Designing a minibinder for Autophagy-related 8a

The target is Autophagy-related 8a, isoform A: MKFQYKEEHAFEKRRAEGDKIRRKYPDRVPVIVEKAPKARIGDLDKKKYLVPSDLTVGQFYFLIRKRIHLRPEDALFFFVNNVIPPTSATMGSLYQEHHEEDYFLYIAYSDENVYGMAKIN

The starting binder is: QEESEYERRNYNFSNPDERVKRLIREYREVEEEARRSRDSSRERRRMRRIYEEIMEEIDYVEEEQ

In silico complex, binder last:
Amino acid sequence: MKFQYKEEHAFEKRRAEGDKIRRKYPDRVPVIVEKAPKARIGDLDKKKYLVPSDLTVGQFYFLIRKRIHLRPEDALFFFVNNVIPPTSATMGSLYQEHHEEDYFLYIAYSDENVYGMAKIN
Amino acid sequence: QEESEYERRNYNFSNPDERVKRLIREYREVEEEARRSRDSSRERRRMRRIYEEIMEEIDYVEEEQ
């Protein structure tokens, strides 16, 4: 998946920061949240978060919904490595399974249930 | 005993994971009250304040320059 954060920050800098943050805040996980390509949904004014490890994906989903000002009828889906994570998982378990080598967890959001409009594929 | 109280208060204050989870729980409780109310303006204002506290807790702490 493609993230603007990775384009704006060199890998070595991201890894150094992620390593420092994980050591300083061991009960939290650093998360980057960005809009998926081709998504027709509101922008997120802040994309960098430090969330408690035992916060559930469903709880985080709820918080992001509110931040992008979605109406109740608007659809929202999270993607981690091109799959929708289960809402009952914790952010800590999601981080353990899917963090990148820079020690960040990357989450994309979209109004469609397939990442990047890959509904053809 | 005063030290015990201080230690409990200090421990709870310094445990942001519990605070965030408690605040989310409070938000949902107030949301439920709002659904049952004919005039939910007070509940919605409280929900907004709780949400702002939650987002303050999970906002990323920027490293210095």

All structures and binding outcomes here are computed, not measured.

The first variant makes two swaps in the binder's tail, Y60→F and V61→P. Y60 lies against target E17, I21, K48, Y49 and F104 and hydrogen-bonds to E17, while V61 grazes target I21 and Y25. The pair is predicted to make the binder more potent than the starting design. F60 gives up that hydrogen bond but reaches target P30, and P61 settles against target I21, Y25 and L50. A largely nonpolar pocket may suit the plain ring, and proline may steady the tail, though neither swap is tested alone. This becomes the reference, the best design so far.

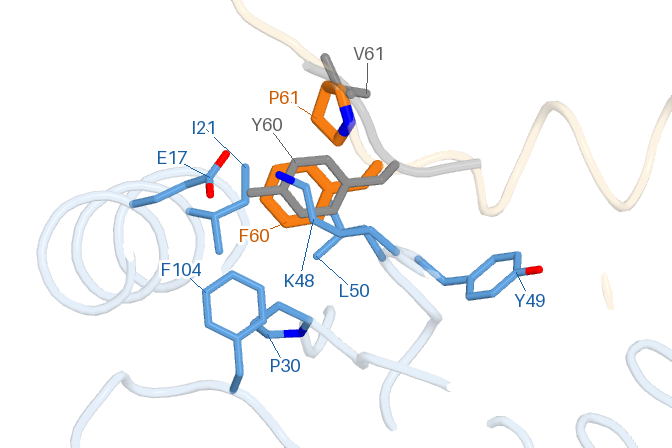
Y60→F and V61→P, with old side chains gray, new ones orange, and target residues including I21, P30 and F104 blue. The close-ups each come from a single predicted structure, whose polar contacts are dashed; some don't hold up in repeat predictions, and the text doesn't count them.

E62→D shortens a tail residue that forms a salt bridge with target K48 but sits near the like-charged target E17. The change is predicted to be neutral for binding, and the reference stands. D62 makes no lasting contact, so losing an attraction and a repulsion together may cancel out.

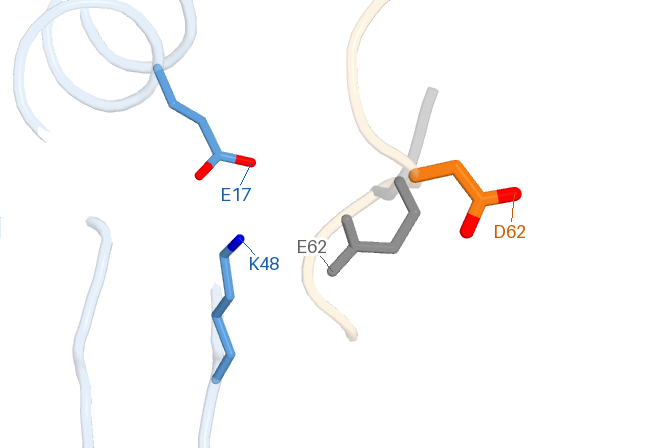
E62→D beside target E17 and K48.

N10→H alters a residue in the binder's first helix that has no stable contact with the target. The modelled association is essentially unaltered, and the swap is not kept. H10 also stays clear of the target, which probably explains the indifference.

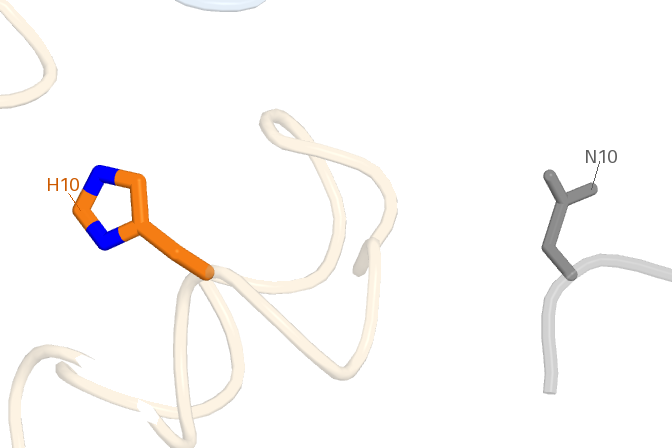
N10→H, with the old binder overlaid on the new pose and no target residue near enough to draw.

I24→L changes a second-helix residue resting on target Q59, F62 and L63. The prediction is a more potent binder, which becomes the reference. L24 keeps target Q59 and F62, and binder Y27 regains a hydrogen bond to target K66 that the first variant lost. Leucine branches farther from the backbone, which may suit both its own helix and this surface.

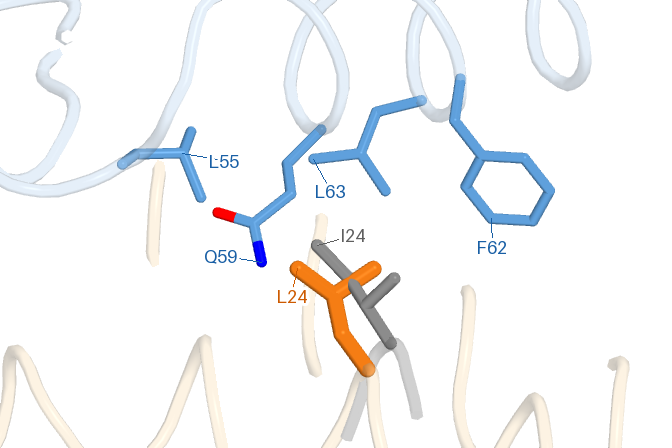
I24→L among target L55, Q59, F62 and L63.

The next variant combines I58→W, F60→L and E62→K. I58 ends the third helix, touching target Y49 and V51 and pairing its backbone with target L50; F60 fills its pocket, and E62 bridges to target K48. Together they are predicted to hurt binding badly and are dropped. The binder adopts a different pose, with W58 on target Q59, F62 and L63, and both L60 and K62 disengaged. Tryptophan may be too bulky for the original site, but any of the swaps could contribute.

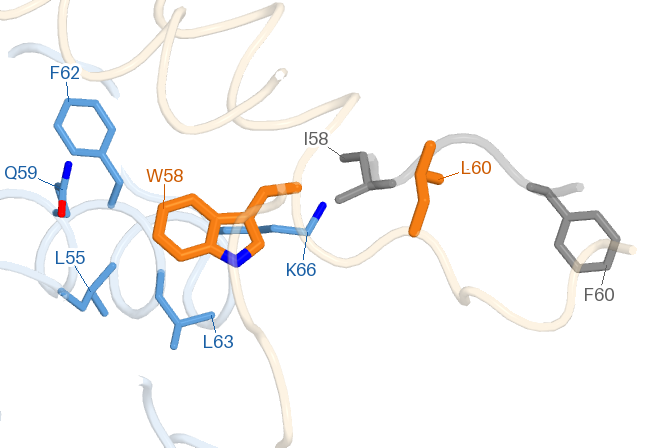
I58→W and F60→L, with the old binder overlaid on the new pose, near target Q59, F62 and L63.

M55→I replaces a third-helix residue lying across target Y49 and L63. The modelled association weakens, so methionine stays. I55 touches only target R67, suggesting that a short, branched side chain cannot reach where flexible methionine does.

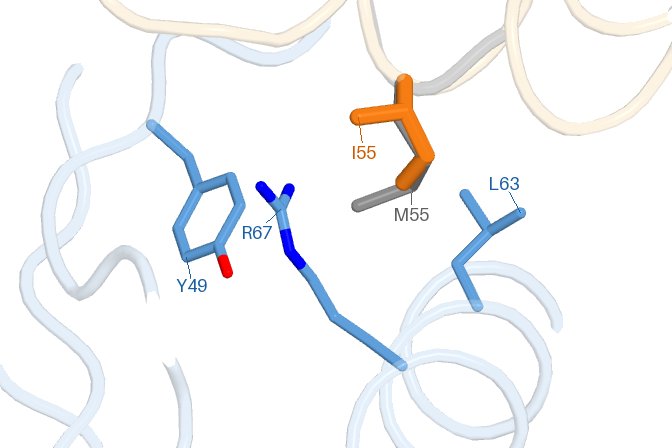
M55→I with target Y49, L63 and R67.

Y27→M removes a second-helix ring that leans on target F62 and hydrogen-bonds to target K66. The binder is predicted to be far less potent, and the swap is discarded. M27 still touches target F62, but the K66 bond is gone, as is the bond from binder Y51 to the backbone of target L63. Since the first variant improved while losing the K66 bond, the ring's broad face is the likelier asset.

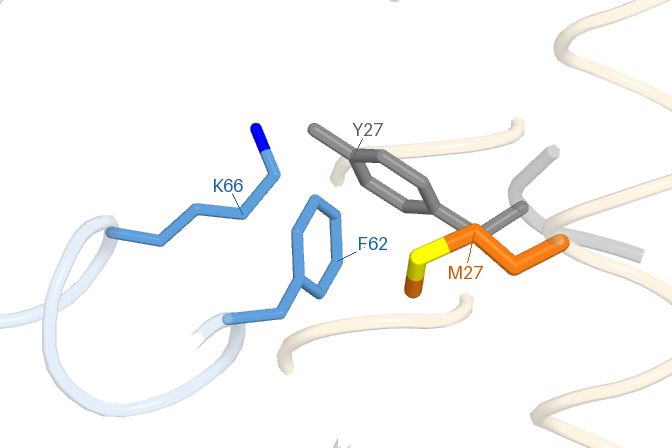
Y27→M beside target F62 and K66.

E33→R and E57→V come together. E33, in the second helix, makes no regular contact, while E57, in the third, holds target R28 by a salt bridge and a backbone hydrogen bond. The pair is expected to hurt binding and is set aside. R33 stays unengaged and V57 keeps only the backbone bond. Binder D17 also loses its bridge to target R28, so poorer charge pairing there is a plausible cause.

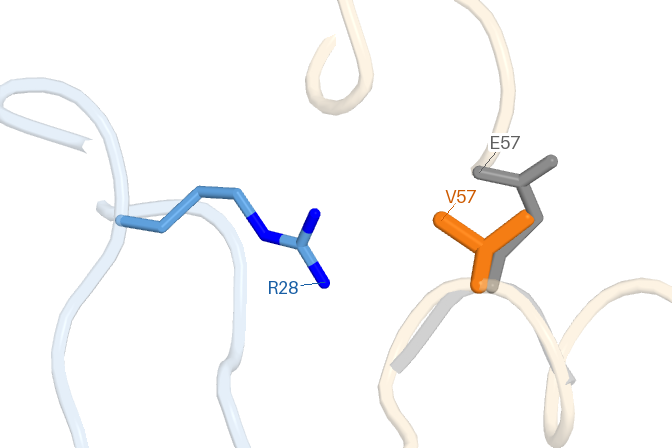
E57→V beside target R28.

I54→K changes a third-helix residue seated on target L63. The computed association is much weaker, and the reference holds. No reliable pose emerges, so new contacts cannot be read, but burying a charge against leucine would probably be costly.

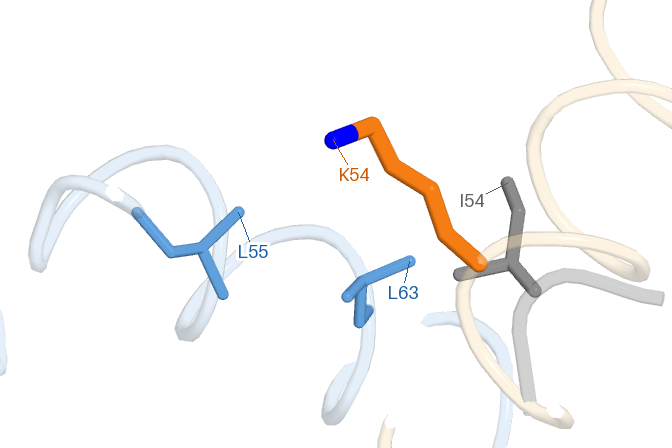
I54→K near target L55 and L63.

D59→E and F60→E alter neighbouring tail residues, one bridging to target K46 and the other filling the pocket. The predicted binder is less potent and is not kept. E59 bridges to target R67 instead, while E60 stays by target K48 and L50 but loses I21, P30 and F104. The new charge pair seemingly cannot repay a vacated nonpolar pocket.

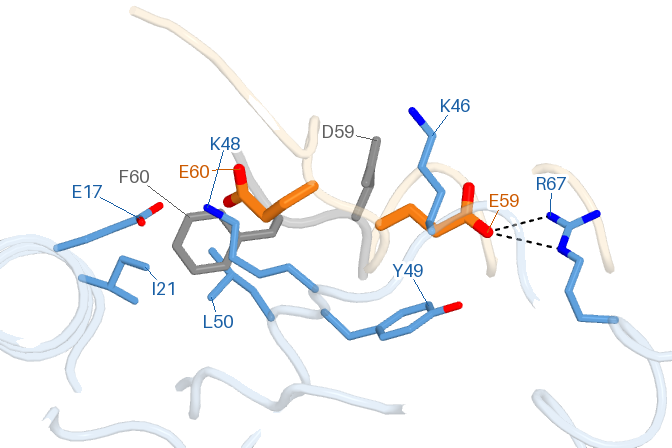
D59→E and F60→E with target I21, K46, K48, L50 and R67.

Y51→F, I58→F and F60→L come next. Y51, in the third helix, lies on target L63, K66 and R67 and hydrogen-bonds to the backbones of L63 and R67; I58 sits on target Y49 and V51, and F60 in its pocket. The combination is predicted to hurt binding severely and is dropped. F51 keeps the packing but lacks the hydroxyl for those bonds. F58 spreads onto target P52, F60 and L63, while binder L60 touches just target I21, K48 and L50. The added packing apparently cannot offset the losses, though blame cannot be divided.

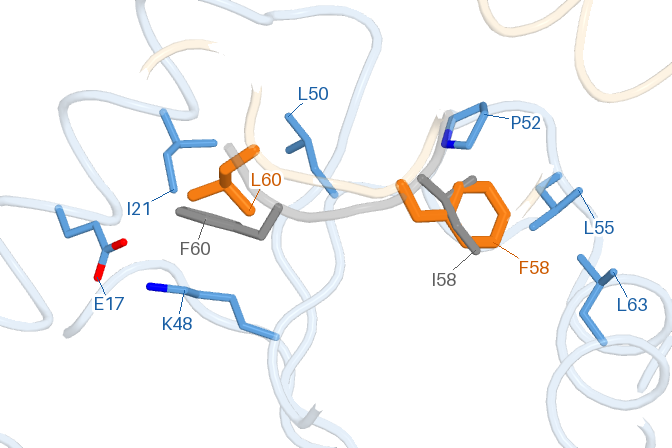
I58→F and F60→L among target I21, K48, L50, P52 and L63.

Another variant carries D17→E, L24→D and F60→Y. D17, in the second helix, touches target P52 and bridges to target R28, close to the like-charged target D27. L24 rests on target Q59 and F62, and F60 occupies the pocket. The modelled association weakens sharply, leaving the reference in place. The pose shifts: binder E17 moves to target Q59, D24 bridges to target K66, and Y60 hydrogen-bonds to target E17 but misses P30 and F104. The starting design also had Y60, so the new charge at position 24 is a likelier suspect, though unproven.

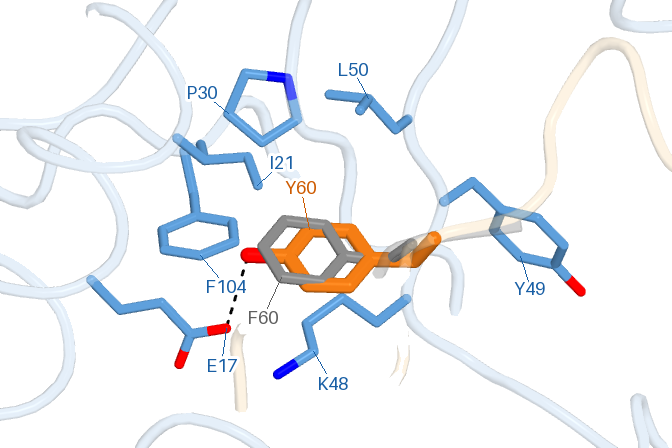
F60→Y among target E17, I21, P30, Y49 and F104.

E57→A, F60→Q and E62→K replace the pocket ring and the acids paired with target R28 and K48. The binder is predicted to be far less potent, and none is retained. In a shifted pose, A57 keeps only its backbone bond to target R28, while Q60 and K62 find no lasting partner. Losing the ring and the charge pairs together probably unmoors the tail.

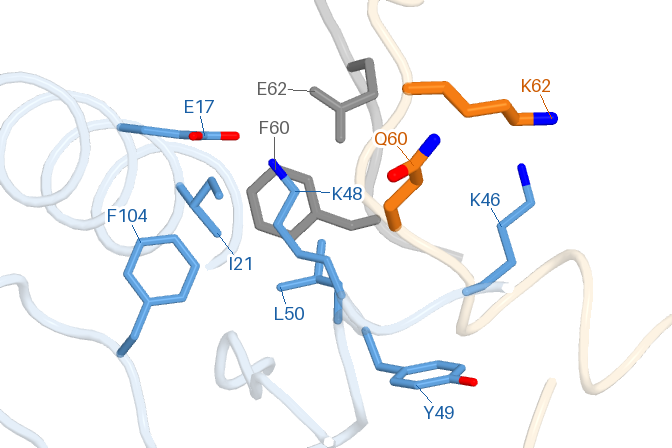
F60→Q and E62→K near target E17, I21, K48 and F104.

D17→N, K21→F and R48→E follow. D17 sits by target D27, R28 and P52; K21, a helical turn along, bridges to target D54; and R48, in the third helix, has no regular partner. The set is predicted to help binding and becomes the reference. N17 hydrogen-bonds to target R28 and the backbone of target D27, without the charge repulsion. F21 covers target P52, D54 and L55, E48 bridges to target K66, and binder E52 gains a bridge to target R67, although Y27 loses its K66 hydrogen bond. Each swap looks chemically suitable, but none can be credited alone.

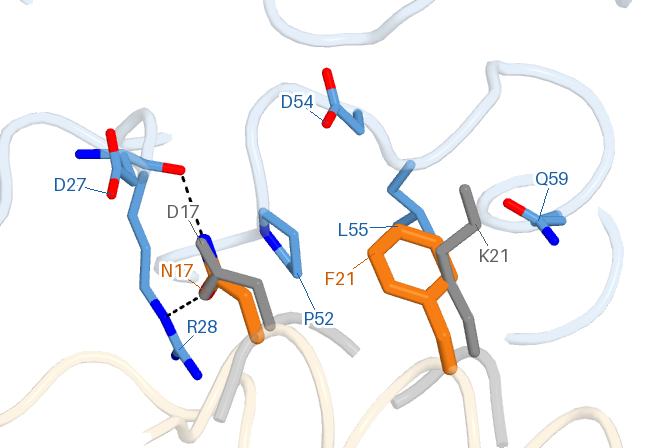
D17→N and K21→F with target D27, R28, P52, D54 and L55.

F60→K and E62→N change the pocket ring and the acid paired with target K48. The computed association is much weaker, so both are dropped. K60 merely brushes target L50, and N62 moves to target Y25. Lysine is probably a poor fit for a greasy pocket with target K48 at its edge.

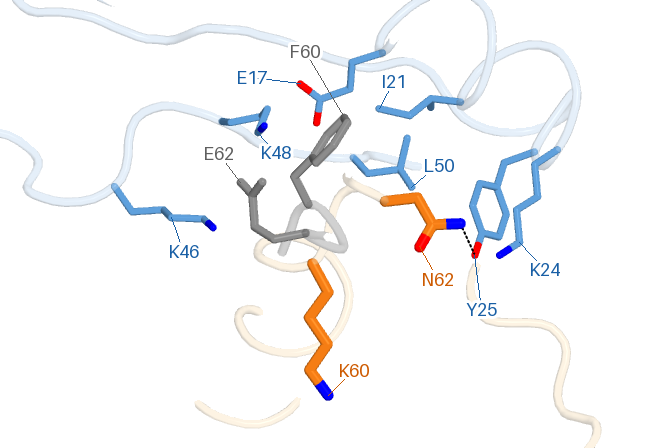
F60→K and E62→N near target I21, Y25, K48 and L50.

E2→R and E52→D alter an unengaged first-helix residue and the third-helix acid paired with target R67. Predicted potency is about equal, and the reference stays. Neither new residue holds on to the target, suggesting that this salt bridge adds little.

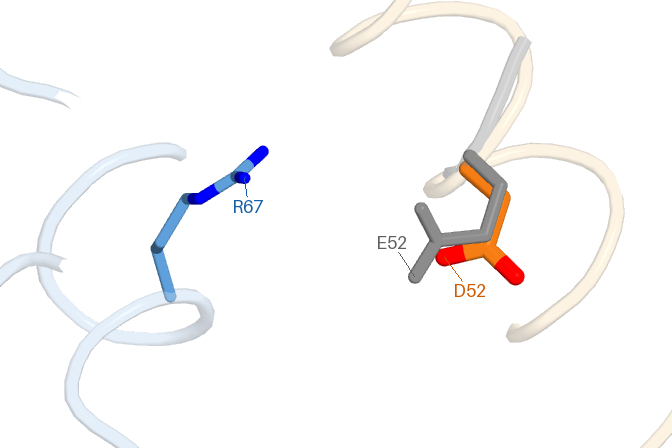
E52→D beside target R67.

F21→L, Y27→H and E62→D shorten residues touching, respectively, target P52, D54 and L55; target F62 and K66; and target K48. The combination is expected to hurt binding and is not kept. L21 only grazes target Q59, H27 barely reaches its old partners, and D62 disengages. Binder N17 and E57 also lose their side-chain bonds to target R28. E62→D alone was neutral earlier, which points toward the loss of one or both large rings.

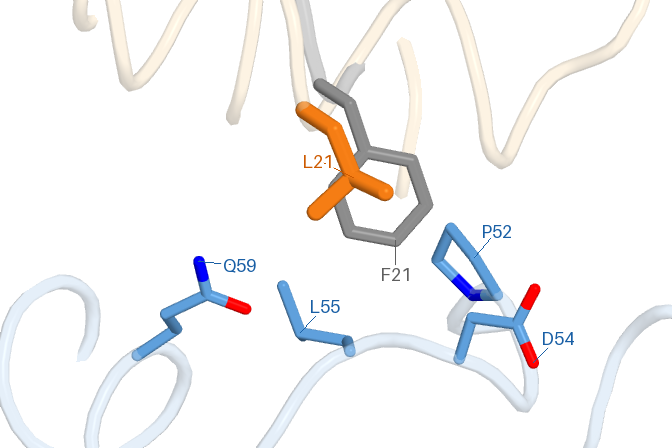
F21→L near target P52, D54, L55 and Q59.

The best design carries D17→N, K21→F, I24→L, R48→E, Y60→F and V61→P, and is predicted to bind far better than the start, with a confidently modelled interface.

Its sequence is: QEESEYERRNYNFSNPNERVFRLLREYREVEEEARRSRDSSRERRRMERIYEEIMEEIDFPEEEQ

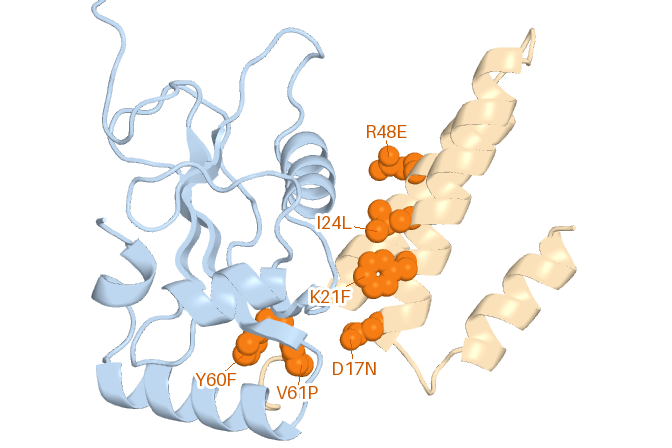
The final complex, with the target pale blue, the binder pale orange, and side chains that differ from the start as orange spheres.

The predictions favor a tail that places F60 in the pocket lined by target I21, P30 and F104, with P61 alongside and the backbone at binder positions 58 and 60 paired with target L50 and K48. Around target F62 and L63, they favor nonpolar L24, I54 and M55, flanked by the tyrosines Y27 and Y51. Near target P52, they favor aromatic F21 and neutral, polar N17, together with acids at binder positions 48 and 57 facing target K66 and R28, although this evidence comes from combined swaps.

They disfavor charge at binder position 54 and methionine in place of Y27. With less certainty about the cause, they also disfavor charge at 24, bulky rings at 58, and nonaromatic residues at 60. Binder positions 2, 10, 52 and 62 appear tolerant of the mild or remote swaps tried, so nonpolar fit seems to matter more here than peripheral salt bridges.